Substitutions in a nanobody directed at an EthD domain-containing protein

A tryptophan on a surface helix was the most distinctive residue of the site examined on the target, an EthD domain-containing protein from Sordariomycetes. The binder was a nanobody (VHH) of 121 residues. Binding was never measured, and all structures and outcomes described here were computed predictions.

Target sequence: MPATLITAYEPGSNVNLDYYINTHMPRAFAGFQPYCKRWKVVQAAPAPGMEHPFEVMTLAEFDKVEDIWAAYAAEEFKPVAQWIVDDLTNYAQKKPLVWVVDEKGSGPSSS

Starting nanobody sequence: DVQLVESGGGLVQAGGSLRLSCAASGFFSNAILVYWGRQAPGKGREWVSFIISESGSTAYASSVKGRFTISRDNAKNTLYLQMNNLKPEDTALYYCAKLYWKDYFPTVDSWGQGTQVTVSS

Residues were numbered sequentially along each chain, without an antibody numbering scheme. In the starting model, side chains from all three of the binder's complementarity-determining regions (CDRs) gathered around target W69. CDR3 also extended to target I84, V85 and K95, while binder framework residues R45 and W47 lay against target E75 and A70, respectively. Each step made one or more substitutions in the working design, meaning the best nanobody so far, and was judged against it.

Step 1 combined Y104W and F105M in CDR3. Binder Y104 had rested on target K95 and P96, and binder F105 on target Y72, F77, A81, I84 and V85. On this prediction, the pair would make binding stronger, and both entered the working design. The tryptophan kept the tyrosine's partners and added target I84, V85, L88 and V98, while the methionine gave up only target F77. The pair may have fitted this hydrophobic surface better, although the step did not separate their contributions.

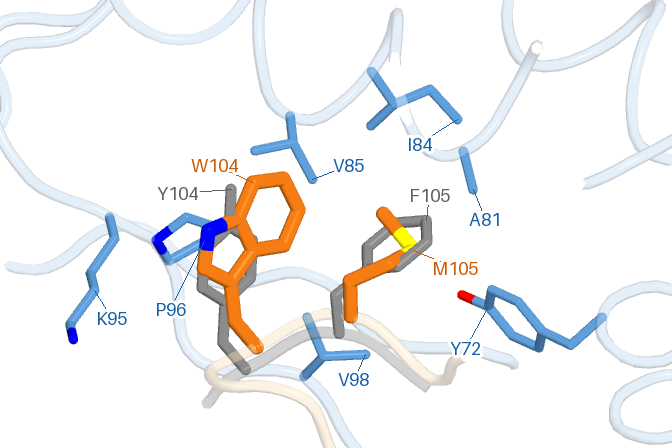
Y104W and F105M near target Y72, I84, V85, K95 and V98, with old side chains in gray, new ones in orange and target residues in blue. Each close-up shows one of several predicted models, with close polar atoms joined by dashes; some don't hold up in repeat predictions, and the text doesn't count them.

Step 2 made M105Q in CDR3, where the methionine touched target Y72, A81, I84 and V85. With M105Q present, the binder's hold was predicted to loosen, so methionine stayed. Glutamine reached only target V85, and binder D103 lost its packing and salt bridge with target K95. Although similar to methionine in length, the polar side chain probably suited this nonpolar patch poorly.

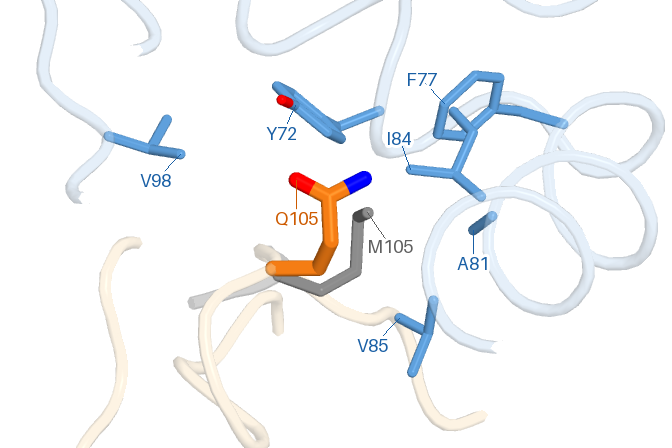
M105Q among target Y72, F77, A81, I84 and V85.

Step 3 made P106F, replacing a CDR3 proline that lay against target W69 and Y72. Introducing P106F was predicted to lower binding greatly, and it was not kept. Phenylalanine retained those neighbours and reached target V98 and V100, but binder W104 lost its contact with target V98. Proline restricts the backbone, and its influence on loop shape may have been worth more than the added surface.

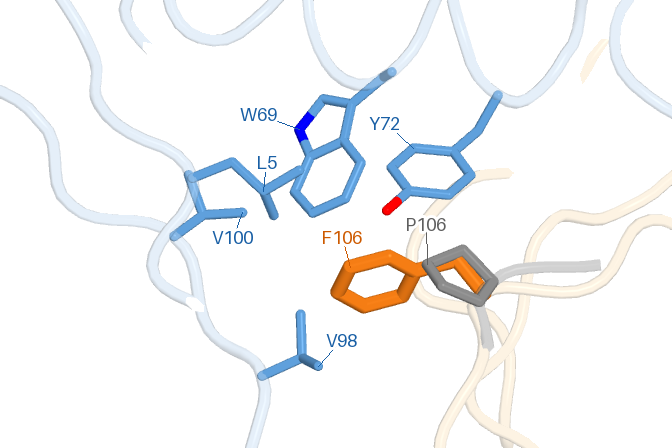
P106F beside target W69, Y72, V98 and V100.

Step 4 made W101P in CDR3, where the tryptophan touched target V98. On this prediction, W101P would make binding much weaker, and the working design was unchanged. Proline found no stable partner on the target, and binder P106 came away from target W69, although binder M105 gained target F77. Loss of the large ring, a new backbone constraint, or both could have been responsible.

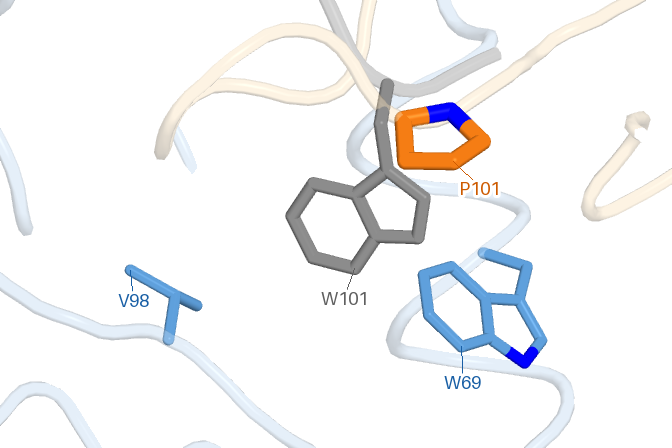
W101P with target W69 and V98.

Step 5 made I32W in CDR1, at an isoleucine resting on target W69. With I32W in place, the modelled hold loosened sharply, and isoleucine was retained. The tryptophan touched target W69 and Y72, and binder M105 and W111 gained target F77 and E75, respectively. However, binder L99 and P106 both lost target W69, and binder D103 no longer packed against target K95. The bulky ring apparently disturbed the seating of CDR3.

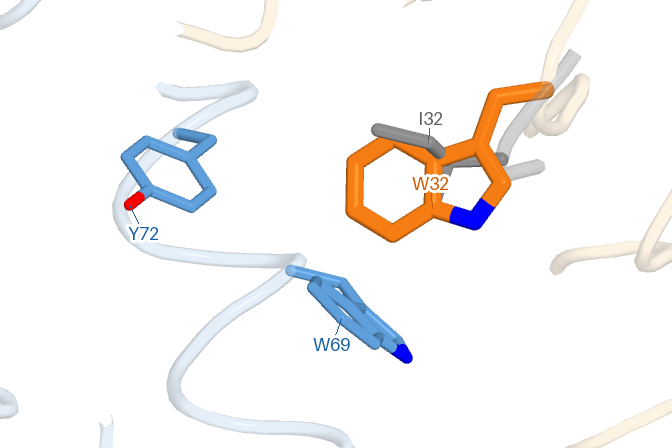
I32W with target W69 and Y72.

Step 6 made I32L, exchanging the same CDR1 contact with target W69 for its isomer. Introducing I32L lowered predicted binding, and it was set aside. Leucine still touched target W69, but binder P106 no longer did. Since size and hydrophobicity hardly changed, the shape of isoleucine, which branches next to the backbone, probably mattered.

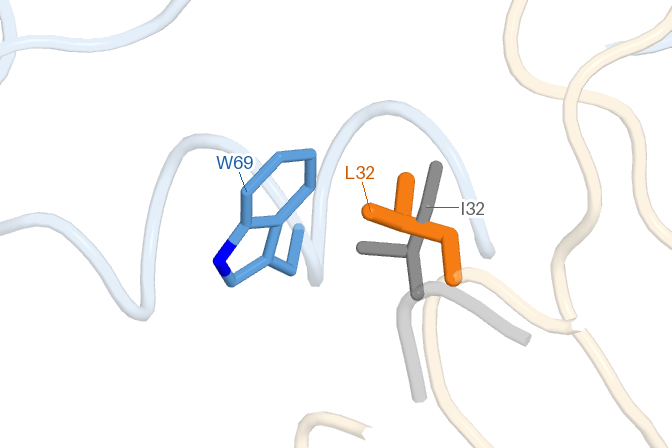
I32L beside target W69.

Step 7 made V108D in CDR3, where valine had lain against target A73. On this prediction, V108D would make binding stronger, and it was carried forward. Aspartate formed a salt bridge with target K78. Elsewhere, binder W47, I52 and W101 gained target A73, E66 and W69, respectively, while binder L99 lost target W69 and Y72. Pairing a negative charge with the lysine was the likeliest source of the gain, though the repacking may have contributed.

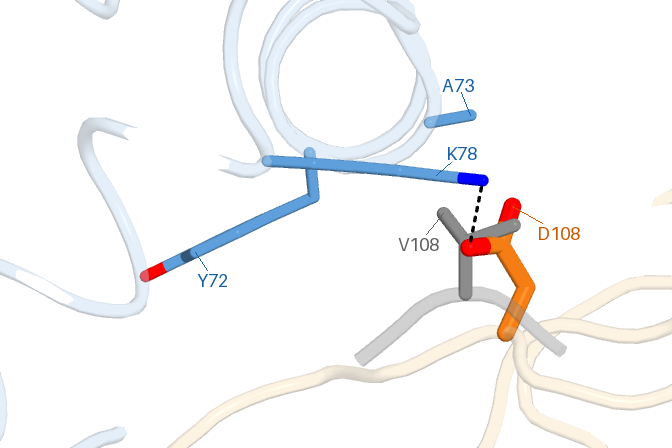
V108D near target Y72, A73 and K78.

Step 8 made D103Q in CDR3, where aspartate lay against target K95 and formed a salt bridge with it. With D103Q present, the binder's hold was expected to loosen, and aspartate stayed. Glutamine left the lysine and only grazed target V85. The longer, neutral side chain may have been awkward to accommodate while offering no interaction in return.

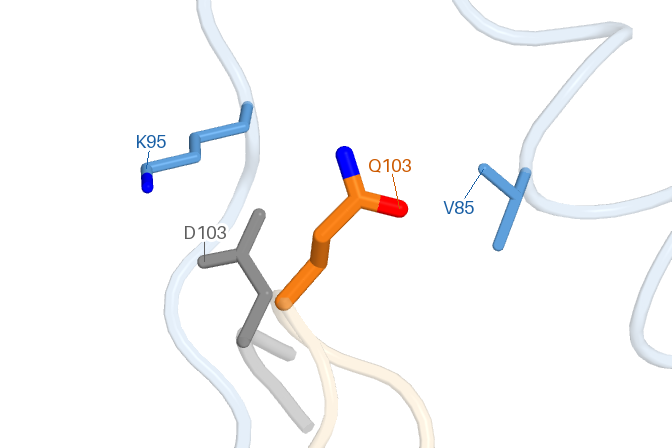
D103Q with target V85 and K95.

Step 9 made D103S, again replacing the CDR3 partner in the salt bridge to target K95. Introducing D103S left predicted binding essentially intact, and the working design kept aspartate. Serine formed a hydrogen bond to the same lysine. A negative charge therefore seemed dispensable here, at least when the replacement was small.

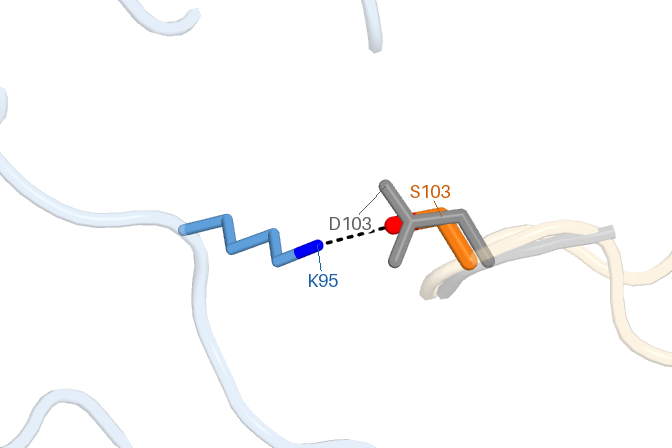
D103S beside target K95.

Step 10 made F50I in CDR2, where phenylalanine covered target E66, W69 and A70. On this prediction, F50I would make binding far weaker, and it was discarded. Isoleucine made only glancing contact with target W69, A70 and A73. Binder I52 lost target E66 and binder W101 lost target W69 and V98, although binder L99 and P106 gained target Y72 and F77, respectively. The broad aromatic ring probably filled a space against the helix that isoleucine could not.

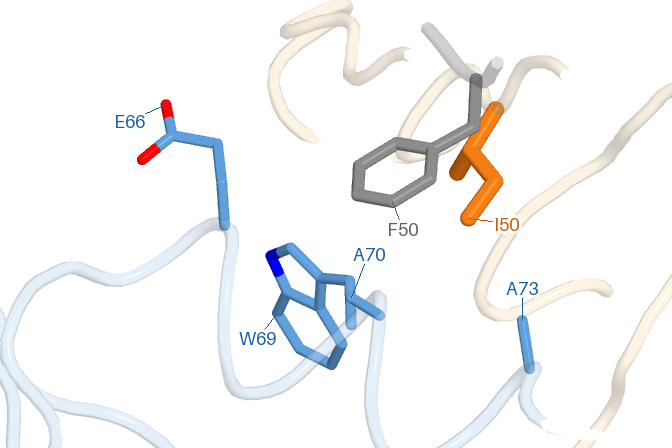
F50I near target E66, W69, A70 and A73.

Step 11 combined W101F and D108W in CDR3. Binder W101 had touched target W69 and V98, and binder D108 had paired with target K78. With both substitutions present, the computed hold loosened greatly, and neither was kept. Phenylalanine had no consistent target contact. The new tryptophan lay against target A73, E75 and K78, with a backbone hydrogen bond to that lysine. Binder L99 regained target W69 and Y72, but binder R45 lost a salt bridge to target E75. Lost aromatic packing and lost charge pairing were both plausible causes, and neither substitution could be singled out.

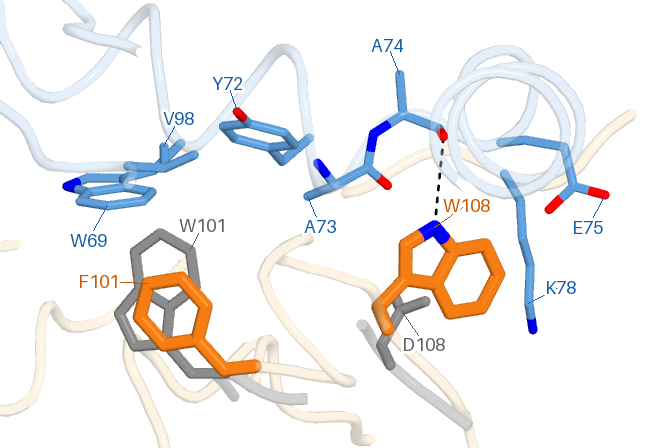
W101F and D108W with target W69, A73, E75, K78 and V98.

Step 12 made L33Y in CDR1, where leucine touched target W69. Introducing L33Y was predicted to lower binding severely, and it was not adopted. The tyrosine could not be placed with confidence, so no reliable contacts were available to explain the result. One possibility was that its ring was too large for the space.

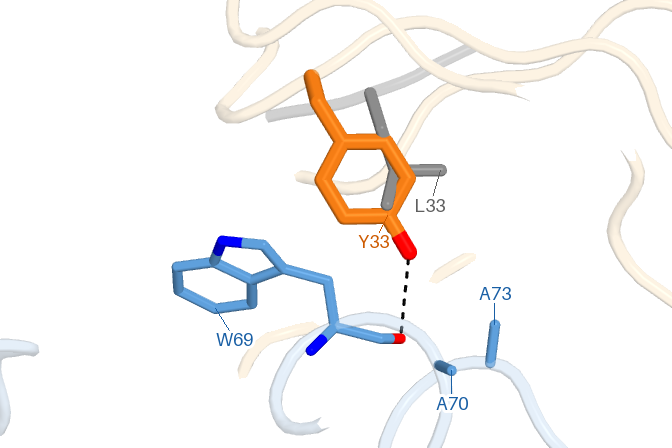
L33Y near target W69, A70 and A73.

Step 13 made W104Y, restoring the original CDR3 residue where tryptophan spanned target I84, V85, L88, K95, P96 and V98. On this prediction, W104Y would make binding little different, and tryptophan remained in the working design. Tyrosine held only target K95, P96 and V98, so the wider reach of tryptophan appeared to add little. This pointed toward F105M as the useful part of step 1, although the comparison was indirect because V108D had since been added.

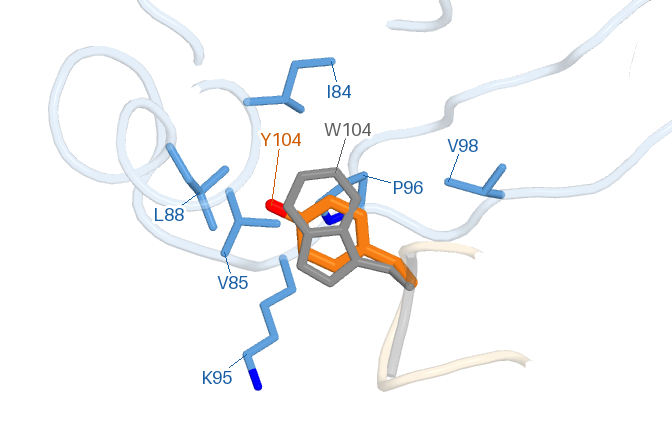
W104Y among target I84, V85, L88, K95, P96 and V98.

Step 14 made D103W at the CDR3 aspartate paired with target K95. With D103W in place, the binder's hold was predicted to loosen, and the substitution was dropped. Tryptophan merely brushed the lysine and could form no salt bridge. Like glutamine, it seemed to add uncharged bulk where the target offered little to rest on.

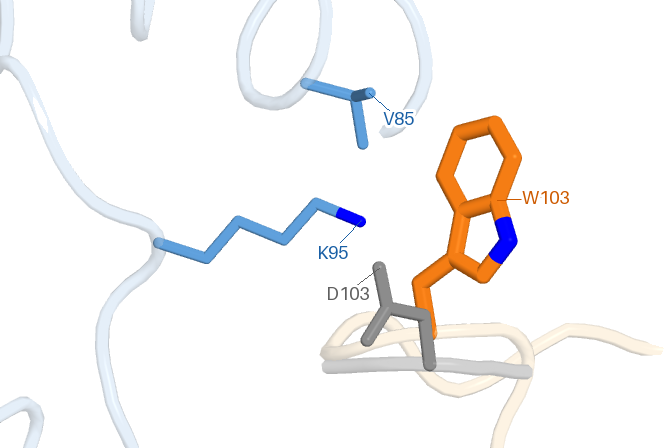
D103W with target V85 and K95.

Step 15 made L33I at the CDR1 leucine lying against target W69. Introducing L33I raised predicted binding, and it joined the working design. Isoleucine kept that contact, and binder L99 recovered target W69 and Y72. Moving the branch point without adding volume may have let CDR1 and CDR3 settle together around the target tryptophan.

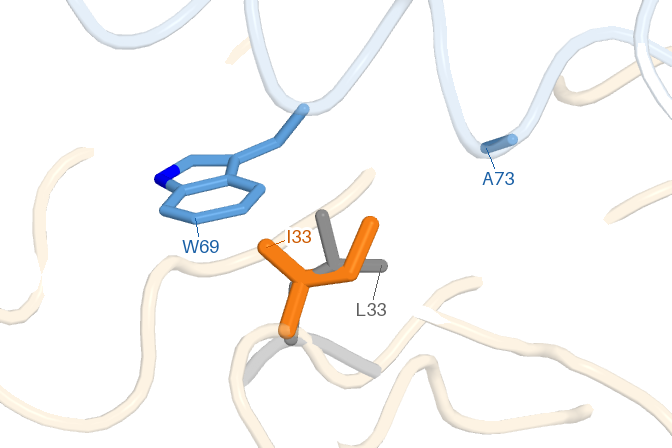
L33I with target W69 and A73.

Step 16 made I32M at the neighbouring CDR1 isoleucine, which also touched target W69. On this prediction, I32M would make binding weaker, so isoleucine stayed. Methionine maintained the contact, but binder L99 came away from target W69. Tryptophan and leucine had also cost CDR3 some of its packing there, suggesting that the compact isoleucine supported the arrangement of its neighbours.

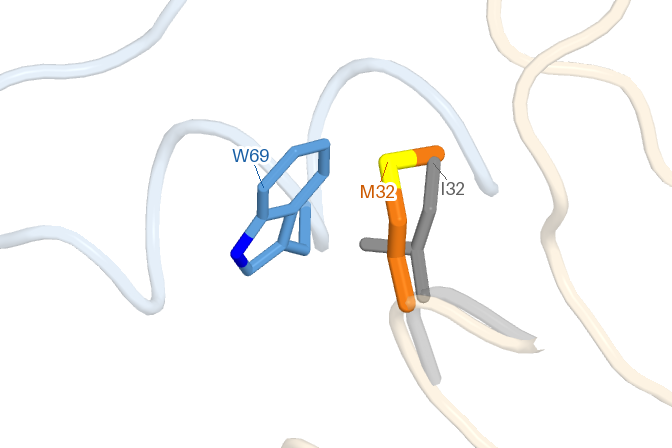
I32M beside target W69.

Step 17 made D103G, removing the CDR3 side chain that formed the salt bridge with target K95. With D103G present, the modelled hold stayed about the same, and the working design was unchanged. Glycine made no lasting contact with the target. Together with the serine result, this implied that the salt bridge gave little net benefit, as is common for charge pairs exposed to water.

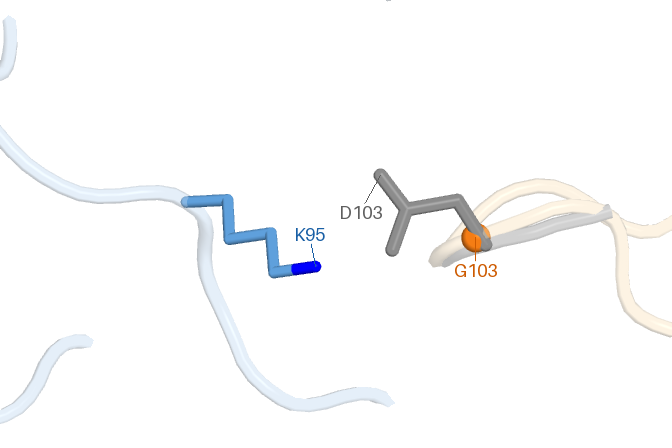
D103G beside target K95.

Step 18 made D103E, lengthening the acidic CDR3 partner of target K95 by one carbon. Introducing D103E was expected to leave binding largely intact, and aspartate was again retained. Glutamate preserved both the packing and the salt bridge. The contrast with glutamine suggested that a longer side chain was tolerated here if its charge could engage the lysine.

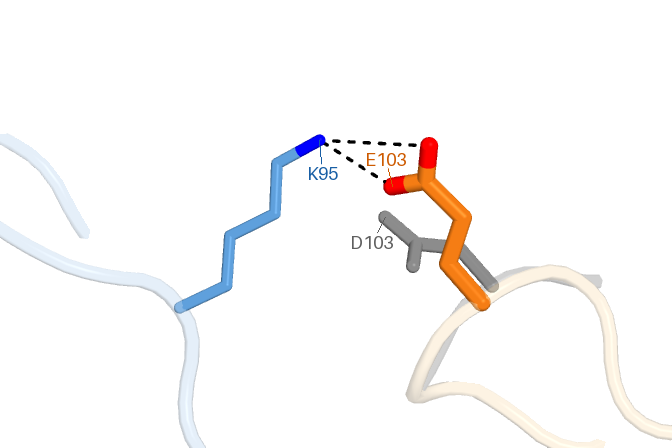
D103E beside target K95.

Step 19 made L99Y in CDR3, where leucine sat against target W69 and Y72. On this prediction, L99Y would make binding much weaker, and leucine was kept. Tyrosine touched target Y72 and A73 and formed a hydrogen bond to target K78, but no longer met target W69. The new polar contact probably could not make up for the lost hydrophobic fit.

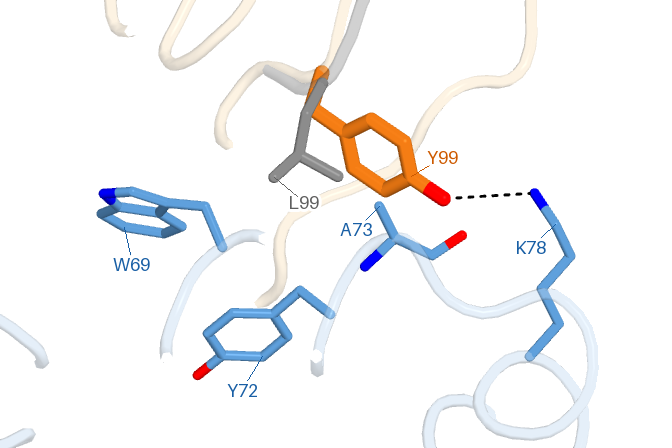
L99Y near target W69, Y72, A73 and K78.

The best design overall was the one reached in step 15, carrying L33I, Y104W, F105M and V108D. It was predicted to bind far better than the starting nanobody, and its interface was modelled with confidence.

Final nanobody sequence: DVQLVESGGGLVQAGGSLRLSCAASGFFSNAIIVYWGRQAPGKGREWVSFIISESGSTAYASSVKGRFTISRDNAKNTLYLQMNNLKPEDTALYYCAKLYWKDWMPTDDSWGQGTQVTVSS

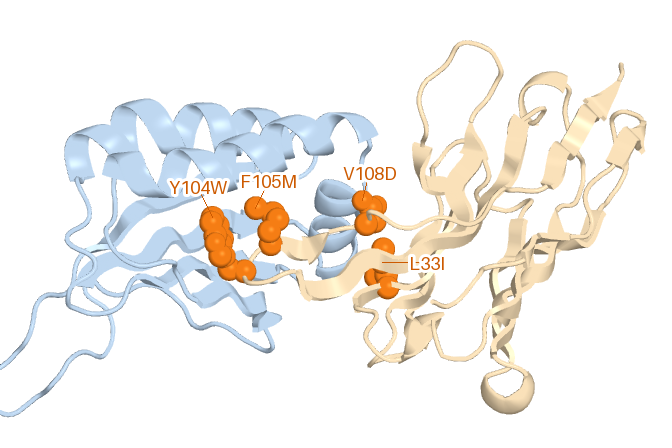
The whole final complex, with the target in pale blue, the binder in pale orange and the side chains that differ from the start as orange spheres.

Taken together, the predictions favored a closely fitted hydrophobic enclosure of target W69 and nearby Y72. On the binder, this meant isoleucine at 32 and 33, phenylalanine at 50, leucine at 99 and proline at 106, with tryptophan at 101 reaching target V98. Beyond this core, they favored a nonpolar side chain such as methionine at binder position 105, facing target A81, I84 and V85, and aspartate at binder position 108, opposite target K78. Binder position 104 accepted either tryptophan or tyrosine, and position 103 accepted acidic or very small residues.

The predictions disfavored large aromatic residues at binder positions 32, 33, 99 and 106, even where these reached new target residues. They also argued against leucine or methionine at 32, isoleucine at 50, proline at 101, glutamine at 105 and larger neutral side chains at 103. Preserving the fit around target W69 appeared to matter more than enlarging the area of contact.